# Editing a nanobody against a CinA C-terminal domain-containing protein

The target, a CinA C-terminal domain-containing protein from Actinomycetes: MLATKVVQQLSSRGETLAFCESLSAGLASATIAQVPGASAVLRGGLITYATDLKVALAHVPQELVDEYGVVSPETAVAMAKGTRWVCDATWAVSLTGVAGPDSQEGHPVGEVFIACAGPDGVGVIRAQHPNGQELLHGDRNEIRTQAVDRALELLLNCL

The starting nanobody, numbered sequentially along its chain: EVQLLESGGGEVQPGGSLRLSCAASGFTFSDYAMSWYRQAPGKQREWVSTITDSGRTYYAESVKGRFTISRDNAKNTLYLQMSSLRAEDTAVYYCAKGLGPFVINFLNLYDYWGQGTLVTVKP

Co-folded model of the target and the binder:
């Protein structure tokens, strides 16, 4: 399981993790929390489902949201950086995007940006389906689950 | 076999310009984000610029307005046009292949690297 690898690697490194979750709404944090030993690794997270909570809780600059919207690599990066600071974690991973069934901000269903902030900087991806398609697809919960998997994969690549 | 071959480095006066090229082979070039990194003597490798599969561009703050990244997917070639060069731009410049179509910054998100090309900006 991806989550088991994340907990094992962070634990062996003595490092910690937090999430900033929009569309996944706590699913990434819960997925890590299912693993025995997660309490040594998982600091917590922010559920910034509403736009204003990205600003209020994760310290995303309002002007960045005004210019780029919430479904953007710029906002994903700011969410991860803000959460790393707020949660005092070694690593923070953010997820923002469109789970559907409706599009958002002119972005198609399945477009999800995921950022990983760590000691050496920040990386961001647009989540890709395992079959090679550019966007995630399926019903709402399938997209949320895929997004979490891509987030854990990104984190593992950063470690 | 993935190969990335940088060229175009050299010596230049402050304020001058250079254009770096990176010839890519062994993968479907158009499917991946590509980046330039640089490493000055005694320093860690530092992200310079990324161009995504769709052509969106991103720059480190230190090079914004002076450097332009581009790609020619028909020629499998990545470019970096550098202008207004400064002494602090002296480094070995590396071409890097991203792990996916939209990958920006962070060394571990790149799986193949070129050998590098040296850019020296004279004091």
């Amino acid at each position: 399981m991806l989550a088991t690898k994340v907990v094992q690697q962070l634990s062996s490194r003595g490092e910690t993790l937090a999430f900033c979750e929009s569309l996944s709404a706590g699913l990434a944090s819960a997925t890590i929390a299912q693993v025995p030993g997660a309490s040594a690794v998982l600091r917590g997270g922010l559920i910034t489902y509403a736009t204003d909570l990205k600003v209020a809780l994760a310290h995303v600059p309002q002007e960045l949201v005004d210019e780029y919207g919430v479904v953007s690599p710029e906002t994903a990066v700011a969410m991860a950086k803000g959460t790393r600071w707020v949660c005092d974690a070694t690593w923070a991973v953010s997820l923002t995007g469109v789970a559907g069934p409706d599009s958002q901000e002119g972005h198609p269903v399945g477009e999800v940006f995921i950022a990983c902030a760590g000691p050496d900087g920040v990386g961001v991806i647009r989540a890709q389906h395992p079959n090679g398609q550019e966007l995630l697809h399926g019903d709402r919960n399938e997209i949320r689950t895929q997004a979490v998997d891509r987030a854990l994969e990104l984190l593992l690549n950063c470690l | 076999e993935v190969q990335l071959l940088e060229s175009g480095g050299g010596e230049v006066q402050p304020g001058g310009s250079l254009r770096l090229s990176c010839a890519a082979s062994g993968f479907t070039f158009s499917d991946y984000a590509m980046s330039w990194y640089r490493q000055a003597p005694g320093k860690q490798r530092e992200w310079v610029s990324t161009i995504t599969d769709s052509g969106r561009t991103y720059y480190a703050e230190s090079v914004k307005g002076r450097f332009t990244i581009s790609r020619d997917n028909a020629k499998n070639t990545l470019y970096l046009q550098m202008s207004s060069l400064r002494a602090e731009d002296t480094a070995v410049y590396y071409c890097a292949k991203g792990l996916g179509p939209f990958v920006i910054n962070f060394l571990n998100l790149y799986d193949y690297w070129g050998q590098g090309t040296l850019v020296t900006v004279k004091p």

All structures and changes in binding described here came from computation rather than experiment.

Step 1. With lysine in place of the binder's Val103, predicted binding was weaker. This valine, in the CDR3 loop, had only grazed Val124 and Ile125 on a target strand. The variant could not be placed reliably on the target, so the cause is uncertain, but a charge may have been unwelcome beside those nonpolar residues. The starting sequence remained the working design.

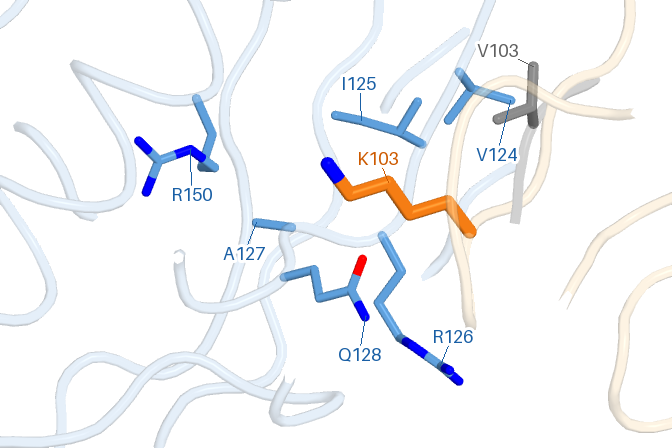
Lysine (orange) in place of Val103 (gray), overlaid on the earlier pose, with target residues including Val124 and Ile125 in blue. Only one of the repeated predictions is pictured each time, with dashes for its possible hydrogen bonds; the text counts only contacts that most of the models share.

Step 2. Phenylalanine in place of Asn108 and aspartate in place of Leu109, both in CDR3, made predicted affinity fall. Asn108 had hydrogen-bonded to the target backbone at Asn157 and Leu159, while Leu109 had rested against the target's Leu154. No dependable pose emerged. Either edit could have hurt, since phenylalanine's side chain cannot form those bonds and aspartate is a poor partner for leucine. Both were dropped.

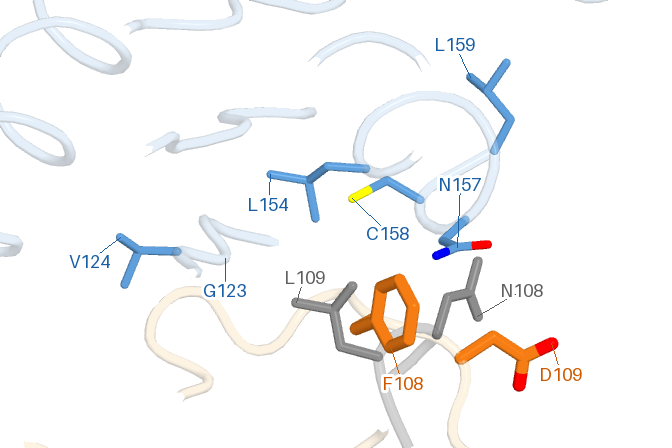
Phenylalanine in place of Asn108 and aspartate in place of Leu109, overlaid on the earlier pose near target Leu154, Asn157 and Leu159.

Step 3. Lysine in place of Leu99 in CDR3 left predicted binding about the same. The leucine had only brushed the target's Asn157, and the lysine found no lasting partner, suggesting that this position contributed little. The edit was not kept.

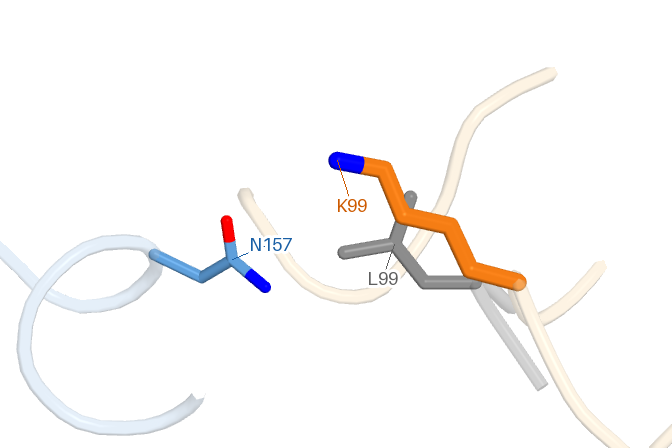
Lysine in place of Leu99, with the target's Asn157.

Step 4. A variant with isoleucine in place of Phe106 and leucine in place of Asn108 was expected to be a weaker binder, and was set aside. Phe106, also in CDR3, had nestled against the target's Trp91, Gly121, Val122 and Cys158. The new pose was too uncertain to interpret. Losing the broad aromatic ring, Asn108's hydrogen bonds, or both may have been responsible.

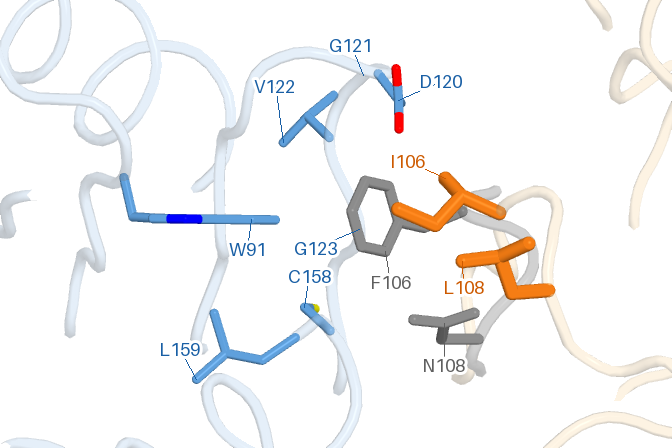
Isoleucine in place of Phe106 and leucine in place of Asn108, overlaid on the earlier pose near target Trp91, Val122 and Cys158.

Step 5. With glycine in place of Asn105 in CDR3, predicted affinity rose sharply. Both residues merely skimmed the target's Val122 and Gly123, but the binder's neighboring Phe106 gained a contact with the target's Cys116. Glycine has no side chain and allows unusual backbone angles, so it may have let the loop settle more comfortably against the strand. This became the working design.

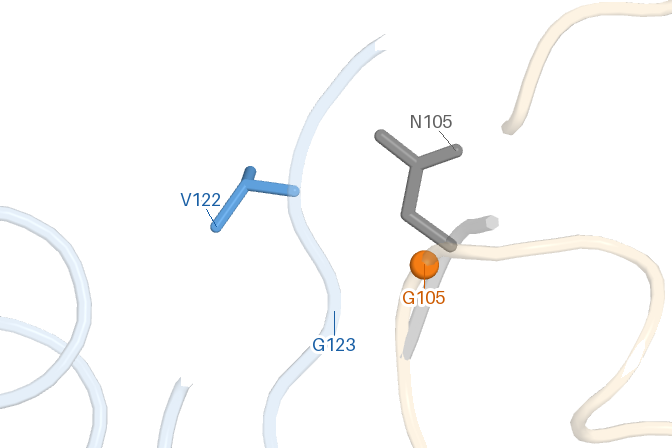
Glycine in place of Asn105, beside the target's Val122 and Gly123.

Step 6. Tyrosine in place of Gly100 and arginine in place of Leu107, both in CDR3, made little difference to predicted affinity. Neither original residue had steadily engaged the target, nor did the arginine. The tyrosine leaned on the target's Ile125 and hydrogen-bonded to its Asn157, and the binder's Phe106 reached target Asp120. However, Asn108 lost its bond to the Asn157 backbone, perhaps offsetting those gains. The working design stayed as it was.

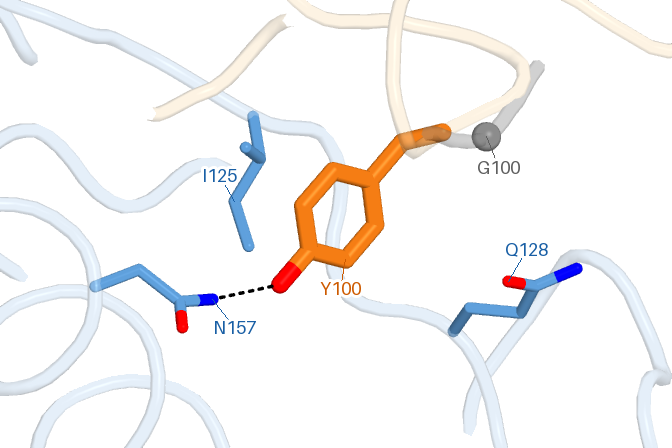
Tyrosine in place of Gly100, with target Ile125, Gln128 and Asn157.

Step 7. Valine in place of Phe102, together with valine in place of Ile104, made predicted binding much weaker. Within CDR3, Phe102 had lain against the target's Pro73, Phe113, Ile125 and Arg126 and paired backbones with Arg126. Ile104 had both touched and paired backbones with target Val124. The variant had no trustworthy pose and was discarded. The smaller valines probably covered too little surface, though their effects could not be separated.

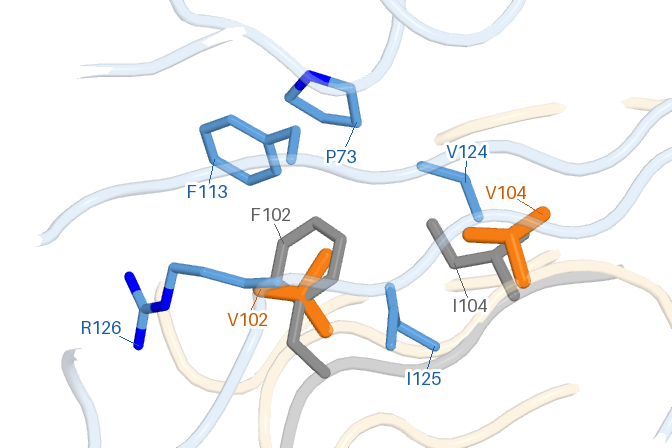
Valines in place of Phe102 and Ile104, with target Pro73, Phe113, Val124 and Arg126.

Step 8. With valine in place of Thr52 in CDR2 and arginine in place of Leu107, predicted affinity increased. Neither position made a stable target contact before or after, so their own contacts did not explain the gain. Elsewhere, the binder's Arg56 recovered a salt bridge to the target's Glu74 that the starting design had made, possibly through an indirect shift in CDR2. Both edits entered the working design.

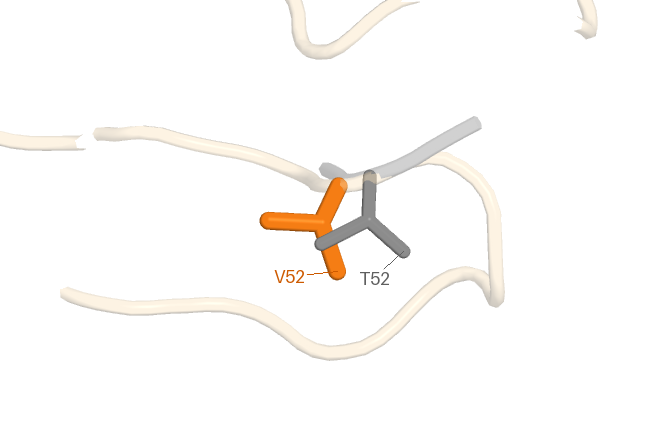
Valine in place of Thr52, with no target residue near enough to draw.

Step 9. Lysine in place of Leu99 and tyrosine in place of Gly100 left predicted affinity essentially level. Previously there had been just a glancing contact between Gly100 and the target's Gln128. Now both residues hydrogen-bonded to target Asn157, and the tyrosine met target Ile125. Among other shifts, the binder's Asn108 and Leu109 lost their respective holds on those same residues, so the edits seemed to trade one set of contacts for another. Neither was retained.

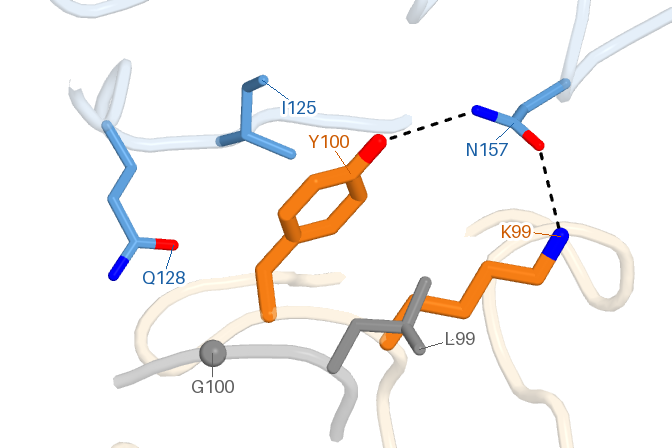
Lysine in place of Leu99 and tyrosine in place of Gly100, with target Ile125, Gln128 and Asn157.

Step 10. With asparagine in place of Ile104, predicted affinity fell steeply. The backbone hydrogen bond to the target's Val124 survived, but the packing against that valine vanished, and added contacts from the binder's Pro101 and Phe106 did not compensate. Position 104 apparently needed nonpolar surface that a small amide could not supply. The edit was rejected.

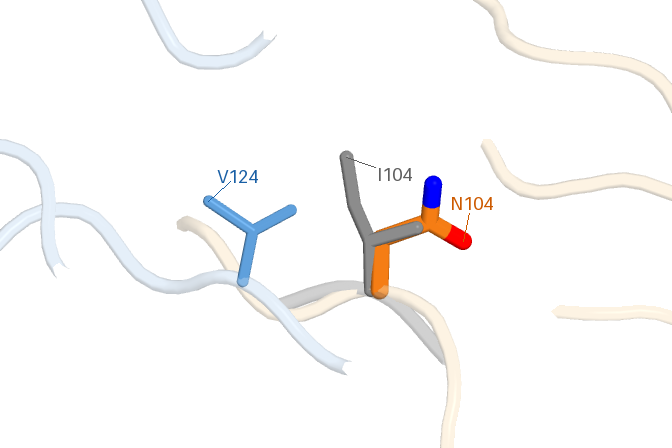
Asparagine in place of Ile104, beside the target's Val124.

Step 11. Tyrosine in place of Ile104 and threonine in place of Asn108 gave stronger predicted binding. The tyrosine preserved both the packing and the backbone bond with target Val124. The threonine kept asparagine's contacts with target Asn157 and added hydrogen bonding to it, including from its own backbone. Nearby, the binder's Phe106 paired backbones with target Val122, and Leu109 moved from target Ile125 to Gly123. The loop appeared to fit the strand and helix more closely, and both edits joined the working design.

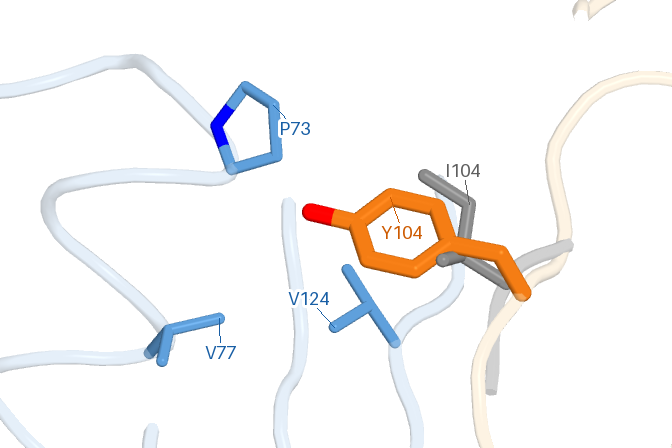
Tyrosine in place of Ile104, with target Pro73, Val77 and Val124.

Step 12. With leucine in place of Val103 and histidine in place of Tyr104, the nanobody was expected to be a far weaker binder. Val103 had been resting on the target's Ile125, and Tyr104 on its Val124. No reliable arrangement was found for the variant. Leucine's different shape or histidine's smaller, more polar ring might have disturbed the fit along the strand. Neither edit went forward.

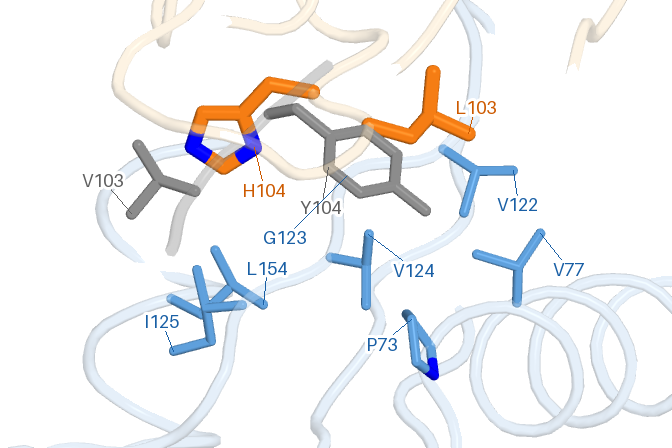
Leucine in place of Val103 and histidine in place of Tyr104, near target Pro73, Val77, Val124 and Ile125.

Step 13. Leucine in place of Tyr104 decreased predicted affinity. Leucine still touched the target's Val124 and held the backbone bond, but the binder's Phe106 lost its backbone pairing with target Val122, and Leu109 slipped from target Gly123 back to Ile125. This reversed shifts seen in step 11, suggesting that tyrosine helped position the rest of the loop. Tyrosine stayed.

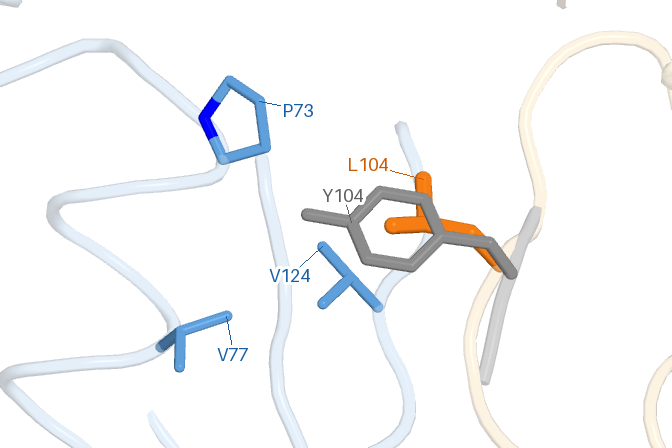
Leucine in place of Tyr104, with target Pro73, Val77 and Val124.

Step 14. Arginine in place of Leu99 and serine in place of Gly105 produced much weaker predicted binding, and both were discarded. Arginine, like leucine, hardly reached the target's Asn157. Serine gained a hydrogen bond to the backbone of target Val122, which glycine had only skimmed. Given steps 3 and 5, restoring a side chain at position 105 was the likelier problem, although the paired edits left that unproven.

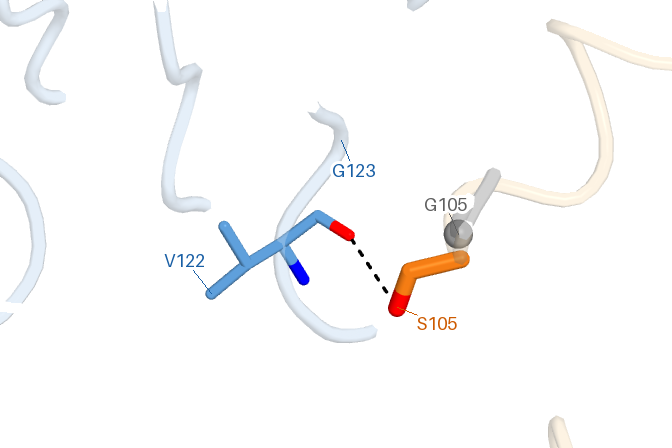
Serine in place of Gly105, beside the target's Val122 and Gly123.

Step 15. With asparagine in place of Thr108, predicted affinity fell. Asparagine maintained the packing and the backbone-mediated bonds with the target's Asn157, but lacked threonine's hydrogen bond to that residue's side chain. This single reversal showed that threonine contributed in its own right, probably through a well-placed hydroxyl, and the working design kept it.

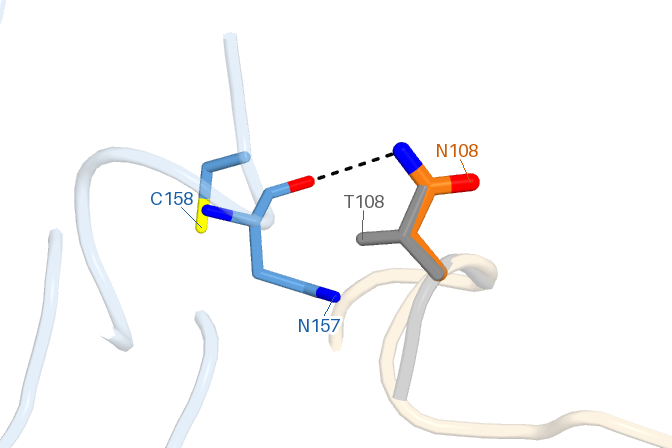
Asparagine in place of Thr108, with target Asn157 and Cys158.

Step 16. Isoleucine in place of Val103 and leucine in place of Phe106 caused a large decrease in predicted affinity. Isoleucine met the target's Ile125 as valine had. Leucine kept much of the ring's packing but lost target Cys116 and the backbone bond to Val122, while the binder's Leu109 let go of target Leu154. These changes pointed toward the missing ring without clearing the isoleucine. Both edits were dropped.

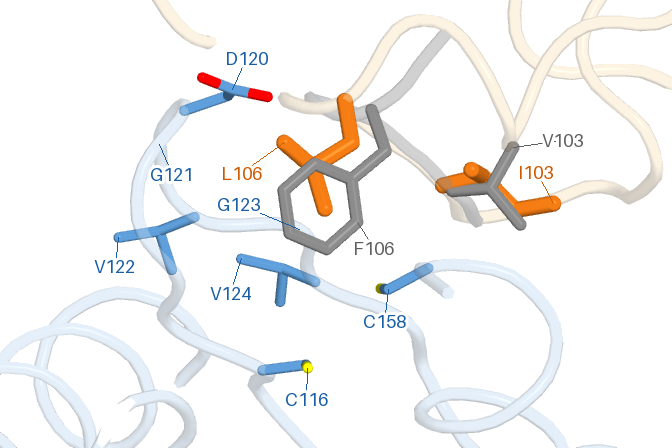
Isoleucine in place of Val103 and leucine in place of Phe106, with target Cys116, Val122, Val124 and Cys158.

Step 17. With valine in place of Phe102 and isoleucine in place of Val103, predicted binding was far weaker. The new valine gave up phenylalanine's hold on the target's Pro73, Phe113 and Arg126. The isoleucine spread from target Ile125 to Pro73 and Val124, pairing backbones with Val124, and the binder's Thr108 lost much of its grip on target Asn157. The loop seemed to have slid along the strand, perhaps for want of its aromatic anchor. The working design was unchanged.

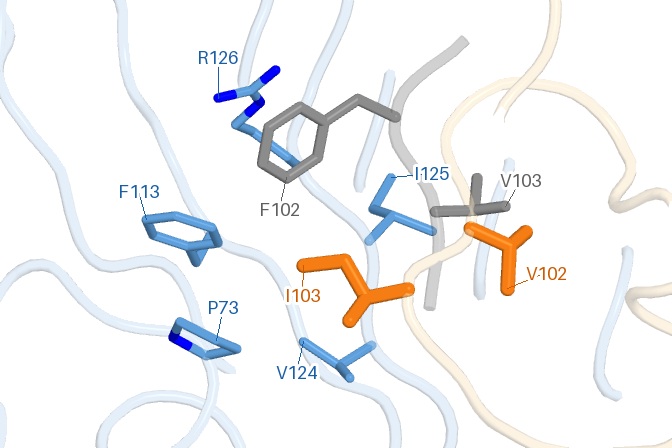
Valine in place of Phe102 and isoleucine in place of Val103, with the earlier binder overlaid on the new pose near target Pro73, Phe113 and Val124.

Step 18. Leucine in place of Val103 and threonine in place of Tyr104 made predicted affinity fall substantially. Leucine only grazed the target's Ile125, where valine had sat firmly. Threonine kept the backbone bond to target Val124 but lost the packing, echoing asparagine in step 10. The binder's Phe106 also lost its bond to target Val122, and Leu109 left target Gly123. Poorer coverage of the strand by either residue could explain the result, and neither was kept.

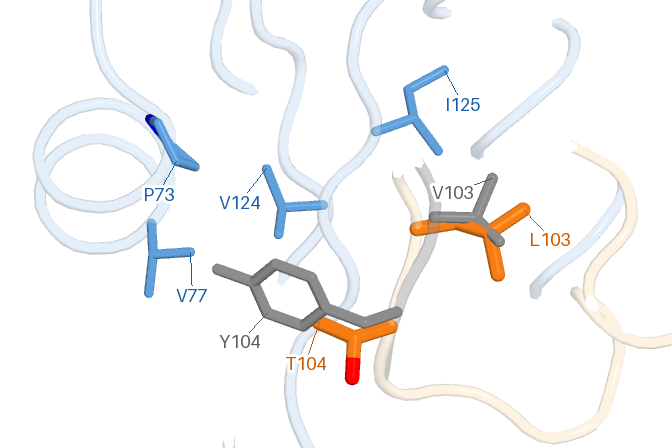
Leucine in place of Val103 and threonine in place of Tyr104, with target Pro73, Val77, Val124 and Ile125.

The best design overall came from step 11 and was expected to be a much stronger binder than the starting nanobody. It carried valine in place of Thr52, tyrosine in place of Ile104, glycine in place of Asn105, arginine in place of Leu107 and threonine in place of Asn108.

Its sequence: EVQLLESGGGEVQPGGSLRLSCAASGFTFSDYAMSWYRQAPGKQREWVSTIVDSGRTYYAESVKGRFTISRDNAKNTLYLQMSSLRAEDTAVYYCAKGLGPFVYGFRTLYDYWGQGTLVTVKP

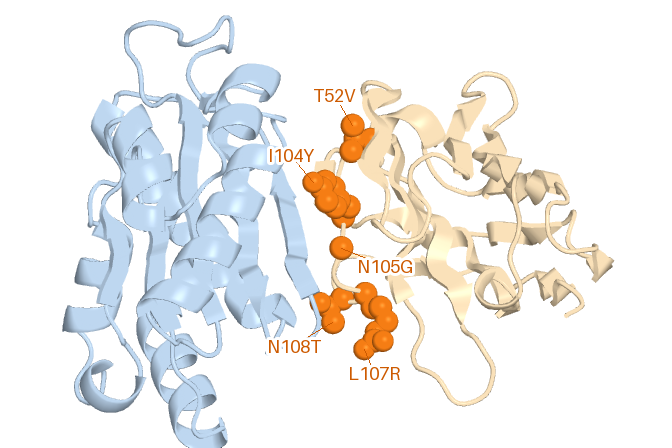
The whole final complex, with the target in pale blue, the binder in pale orange and side chains that differ from the start as orange spheres.

For this target, the predictions favored a CDR3 lying along the target strand from Val122 to Arg126, held by backbone hydrogen bonds from binder positions 102, 104 and 106. Each did best with a large aromatic side chain: Phe102 against the target's Pro73, Phe113 and Arg126, Tyr104 against its Val124, and Phe106 against the patch around its Cys116, Val122 and Cys158. The case for the phenylalanines rested on their contacts and on paired edits, whereas tyrosine beat leucine directly.

Around those anchors, the predictions favored glycine at binder position 105 and threonine at 108, where it hydrogen-bonded to the target's Asn157. Val103 and Leu109 supplied nonpolar contact with the target's Ile125 and Leu154, respectively. Val52 and Arg107 helped as a pair for unclear reasons. CDR2 lent support in the final model, with Asp53 forming a salt bridge to target Arg126 and Tyr58 resting on target Pro73.

The predictions disfavored a charge at binder position 103 and small polar residues at 104. Variants that shrank either phenylalanine, enlarged Val103, restored a side chain at 105 or put a charge at 109 also fared worse, though always alongside another edit. Extra hydrogen bonds from positions 99 and 100 brought no predicted gain, suggesting that a new contact is worth little here if it displaces an existing one.